The nanobody in this series covers a patch of an ABM domain-containing protein from Bacteroidales where a helix runs through a short turn into a β-strand. Hydrophobic side chains lie there among charged ones and exposed backbone groups.

Target sequence: MIRLNVFVRVNETNREKAIEAAKELTACSLKEEGCIAYDTFESSTRRDVFMICETWQNAEVLAAHEKTAHFAQYVGIIQELAEMKLEKFEF

Starting nanobody: QLQLVESGGGLVQAGGSMRLSCAASGFGGWYSMGWHRQAPGKQRELVAKISVLSTYYDDSVKGRFTISRDNTKNTVYLQMNSLKVEDTAVYYCAATRKGFDGDETYWGQGTQVTVSS

Numbering is sequential along each chain and follows no antibody scheme. All structures and binding effects are computed, so experiments might show something different.

What happens when the binder takes W30M, V52L and K98M, one in each CDR loop?

Prediction: This candidate is expected to be a much weaker binder. Trp30 had rested against the target's Val6, Phe71, Val75, Met84 and Leu86, Val52 against its helix, and Lys98 had hydrogen-bonded to its Glu80 and Met84. No reliable pose emerges, and the three effects cannot be separated.

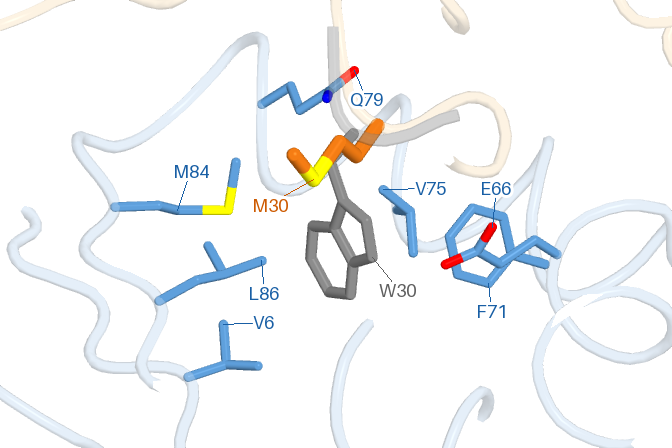
W30M, overlaid on the earlier pose near target Phe71 and Met84, with the old side chain gray, the new one orange and target residues blue. Each close-up shows one of several predicted models, with close polar atoms joined by dashes; the description keeps to bonds found in a majority of the models.

What about S32I alone, in CDR1?

Prediction: A stronger binder is expected, and Ile32 is carried forward. Like serine, it only grazes the target's Gln79, so the benefit may be indirect. The backbones of binder Leu53 and Lys98 gain hydrogen bonds to target Glu80 and Gln79 respectively, while Trp30 loses its bond to Gln79 and Val52 leaves target Gln73.

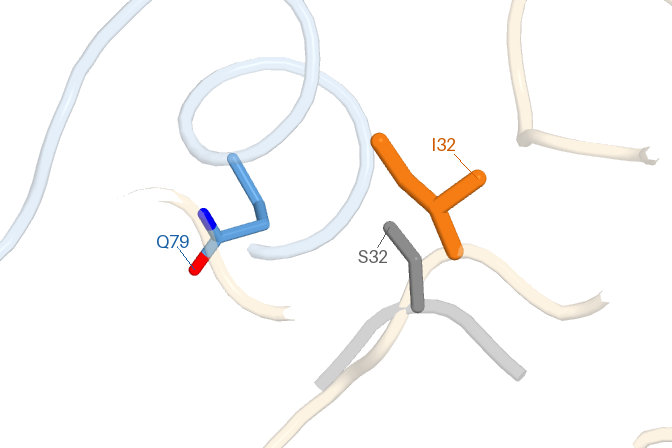
S32I beside target Gln79.

How do W30Y, S51G and T55I fare together?

Prediction: They are expected to make a stronger binder, and all three stay. Where Trp30 touched target Phe71 and Val75, Tyr30 lies along the helix on Ala72, Val75, Gly76 and Gln79. Gly51 gives up serine's hydrogen bond to target Glu80, and position 55 makes no lasting contact either way. Glycine may help CDR2 settle, since the backbone of binder residues 52 to 54 now bonds to Glu80.

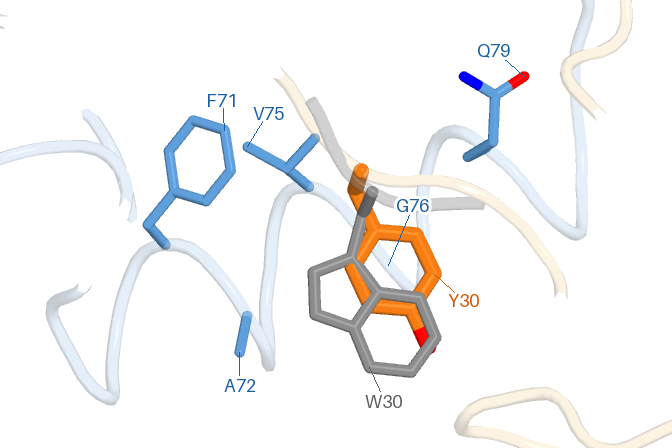
W30Y against target Ala72, Val75, Gly76 and Gln79.

What follows from Y30E, R97T and K98R?

Prediction: The result is expected to be a far weaker binder, with no dependable placement. Glutamate puts a charge where the ring covered a largely nonpolar helix face, which is plausibly costly. However, Arg97's contact with target Gln79 and Lys98's hydrogen bonds are also at stake.

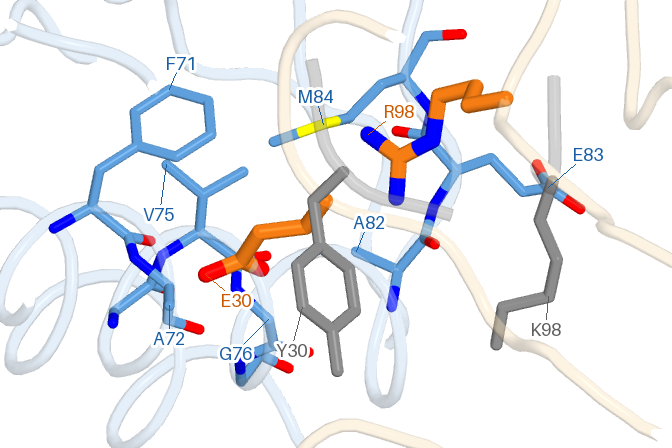
K98R and Y30E, overlaid on the earlier pose near target Val75, Glu83 and Met84.

And G29P by itself?

Prediction: This too is expected to be a much weaker binder. Gly29 only brushed target Glu66 and Phe71, so lost contacts hardly explain why the pose becomes uncertain. Proline restricts the backbone and removes its amide hydrogen, perhaps ruling out a shape CDR1 needs.

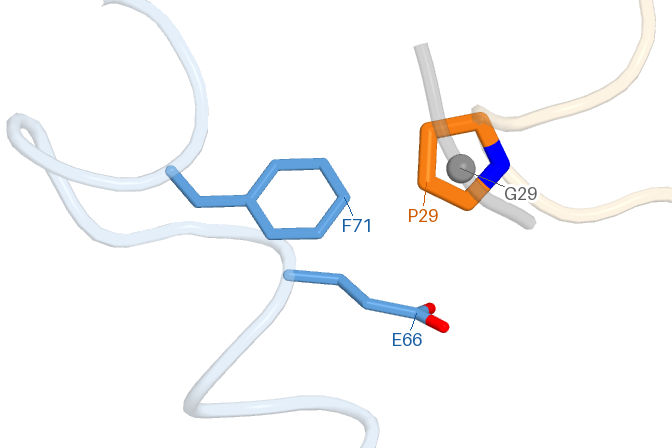
G29P near target Glu66 and Phe71.

What does G51S do, restoring the original serine?

Prediction: A far weaker binder is expected. Gly51 scarcely reached target Glu80, yet with serine no convincing complex forms. Serine was accommodated in the starting design, so the preference for glycine seems to depend on context, possibly on how closely CDR2 now wraps Glu80.

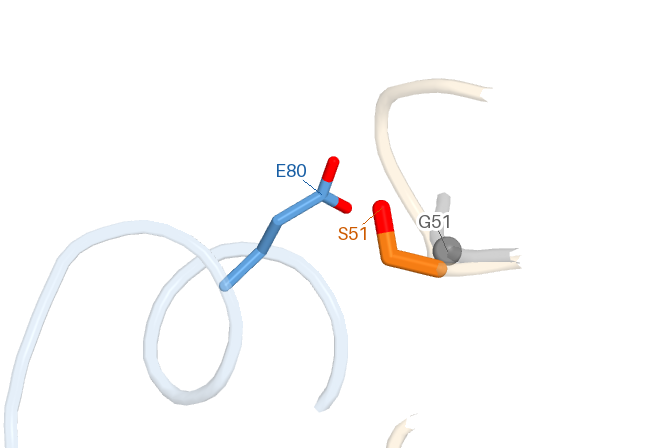
G51S, overlaid on the earlier pose beside target Glu80.

How does CDR2 respond to V52I, L53Q and S54D?

Prediction: The candidate is expected to be a much weaker binder and cannot be placed reliably. Val52 had touched target Gly76 and Ile77, Leu53 had covered Ile77 and Leu81, and Ser54 had bonded to Glu80. Glutamine may spoil the hydrophobic fit, and aspartate may repel Glu80.

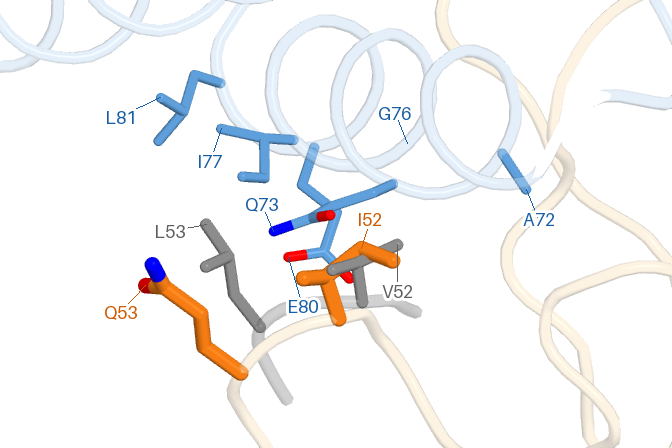
V52I and L53Q near target Gly76, Ile77 and Leu81.

What if G51S comes with R97H and F100W?

Prediction: Again the expectation is a far weaker binder, here in a shifted pose. Trp100 keeps most of phenylalanine's contacts on the target strands, trading Val8 for Val49. His97 meets target Leu86 instead of Gln79, Ser51 has no stable contact, and Tyr30 moves from target Ala72 and Gly76 toward Val6, Glu54 and Phe71. G51S was damaging alone, so tryptophan need not be at fault.

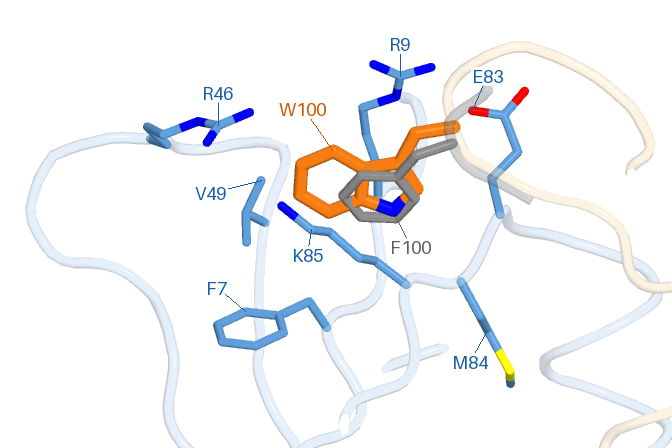
F100W among target Phe7, Arg9, Val49 and Lys85.

Where do G51S, S54K and T96S lead?

Prediction: This combination is expected to be a much weaker binder, without a trustworthy pose. Lysine removes the Ser54 hydroxyl that bonded to target Glu80, while Thr96 had no lasting contact to lose. Serine at position 51 could again account for the result.

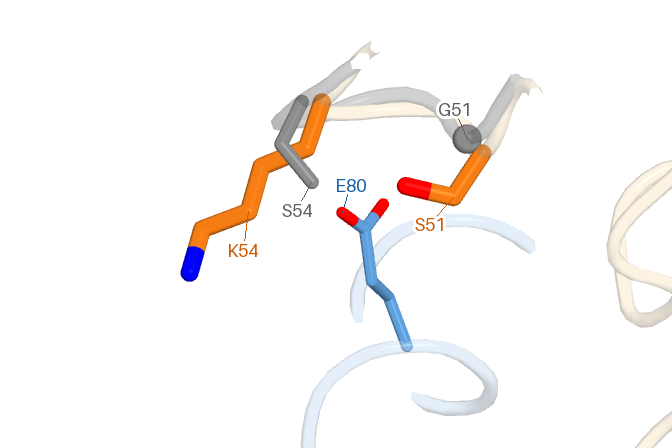
S54K and G51S, overlaid on the earlier pose beside target Glu80.

What comes of G29A, K98L and F100V?

Prediction: They are expected to give a far weaker binder, whose position is unresolved. Phe100 had spanned target Phe7 to Arg9 and Glu83 to Lys85, a surface probably too broad for valine. Leucine drops Lys98's charge beside target Glu80 and Glu83, and alanine may constrain CDR1.

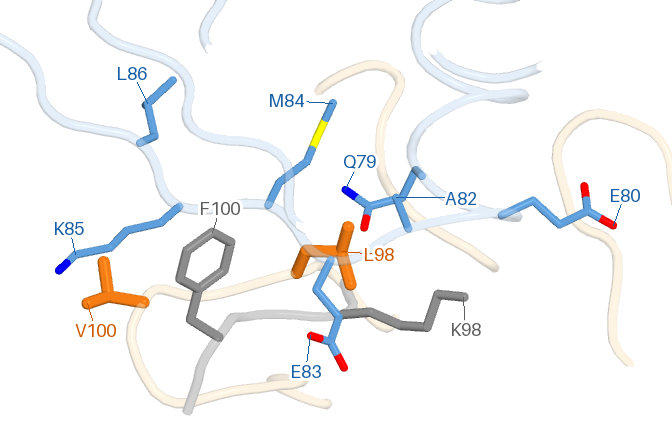
K98L and F100V, overlaid on the earlier pose near target Glu80, Glu83 and Met84.

What is the effect of V52A alone?

Prediction: It is expected to be an equally good binder, roughly, and Val52 stays. Alanine keeps the contacts with target Gly76 and Ile77 and the backbone bond to Glu80, although binder Ile32 slips off Gln79. Valine's extra methyl groups apparently add little.

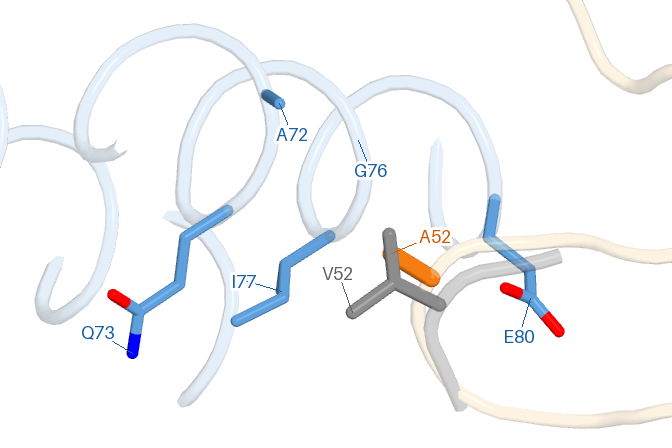
V52A beside target Gly76, Ile77 and Glu80.

How about Y30W, S54K and G99T?

Prediction: This candidate is expected to be a stronger binder and becomes the best design so far. Trp30 covers the same four helix residues as tyrosine, perhaps more fully. Lys54 keeps the backbone bond to target Glu80 and loses the side-chain one, though its charge may suit that acid. Thr99 only skims target Glu83 and Met84, and Ile32 eases away from Gln79. No single substitution can take the credit.

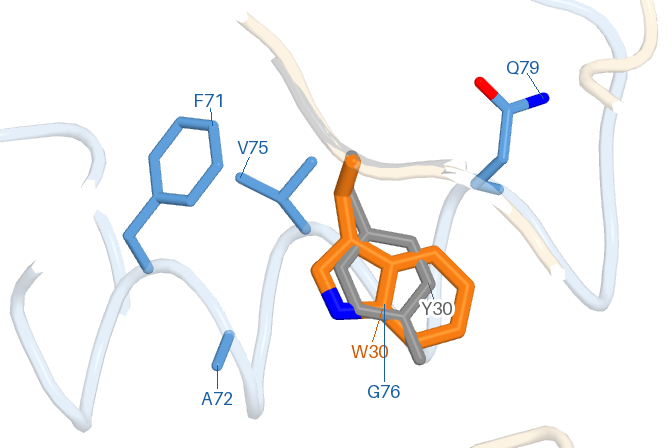
Y30W against target Ala72, Val75, Gly76 and Gln79.

What do G51H, L53R and R97T bring?

Prediction: A much weaker binder is expected, with no settled pose. Leu53 had nestled against target Lys17, Ile77, Glu80 and Leu81, where arginine may fit poorly and repel Lys17. Histidine may crowd CDR2, while Arg97 had only a glancing contact with target Gln79.

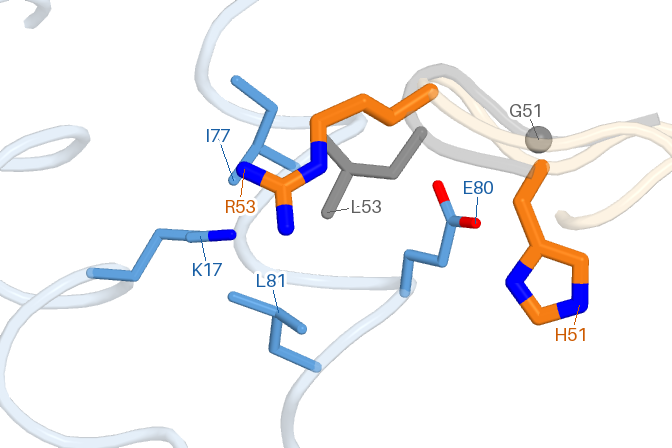
L53R and G51H, overlaid on the earlier pose near target Lys17, Ile77 and Glu80.

And if the substitutions are W30Q, I32Y and L53Y?

Prediction: The nanobody is expected to be a far weaker binder, and its placement is uncertain. Glutamine cannot offer the target helix tryptophan's broad face. The tyrosines may be too bulky, both where Leu53 met target Ile77 and Leu81 and where Ile32 hardly reached the target.

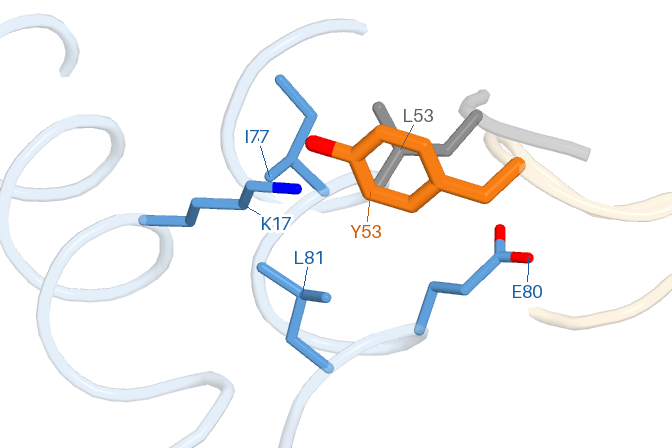
L53Y near target Lys17, Ile77, Glu80 and Leu81.

What does K54N do on its own?

Prediction: Neither a stronger nor a weaker binder is expected, so Lys54 remains. Asparagine keeps the backbone bond to target Glu80 and adds one from its side chain. That bond may merely replace bonds to water, and a positive charge appears unnecessary here.

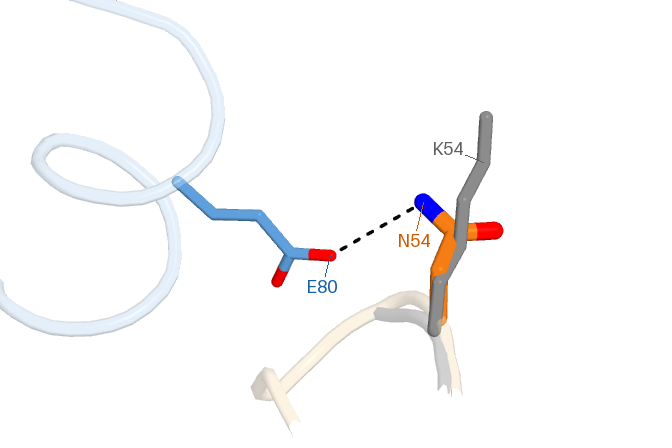
K54N beside target Glu80.

How do L53K, K54H and F100L play out?

Prediction: This candidate is expected to be a much weaker binder, lacking a credible pose. Lys53 brings charge toward target Lys17 and the nonpolar Ile77 and Leu81, while Leu100 removes the ring that lay across the target strands. Both seem likelier causes than His54, since that position accepts several side chains.

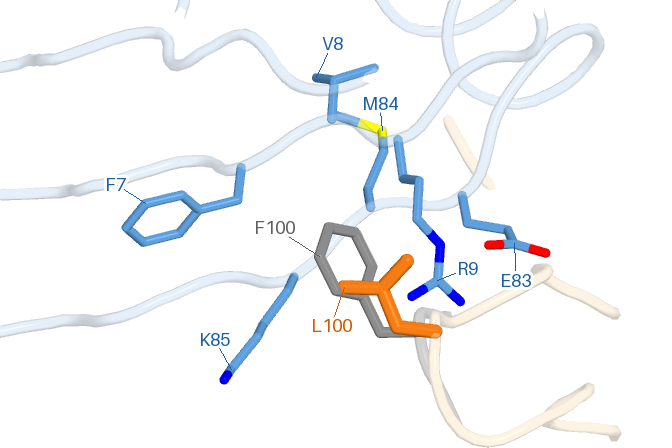
F100L, overlaid on the earlier pose near target Phe7, Arg9 and Lys85.

The best design overall carries S32I, S51G, S54K, T55I and G99T, with tryptophan back at position 30. It is expected to be a much stronger binder than the starting nanobody, and its interface is modelled with confidence.

Final sequence: QLQLVESGGGLVQAGGSMRLSCAASGFGGWYIMGWHRQAPGKQRELVAKIGVLKIYYDDSVKGRFTISRDNTKNTVYLQMNSLKVEDTAVYYCAATRKTFDGDETYWGQGTQVTVSS

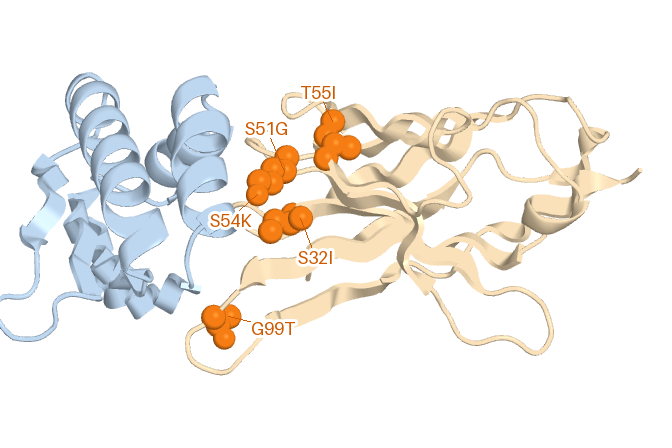
The final complex, with the target pale blue, the binder pale orange and side chains that differ from the start as orange spheres.

What, then, does this target want? The predictions favor three hydrophobic anchors on the binder: an aromatic ring at position 30 along the target helix, leucine at 53 against target Ile77 and Leu81, and phenylalanine at 100 across the strands. Support for each comes from contacts and combined substitutions, so their separate contributions are uncertain.

Backbone hydrogen bonds complete the interface. Binder residues 52 to 54 hold target Glu80, Lys98 pairs with target Met84 while lying beside two acids, and Gly29 bonds to target Glu66. Single substitutions favor glycine at binder positions 29 and 51, and allow alanine at 52 or asparagine at 54. The predictions argue against proline at 29 and serine at 51 and, less directly, against polar or charged replacements for Leu53, an acid facing target Glu80, or the loss of either aromatic anchor.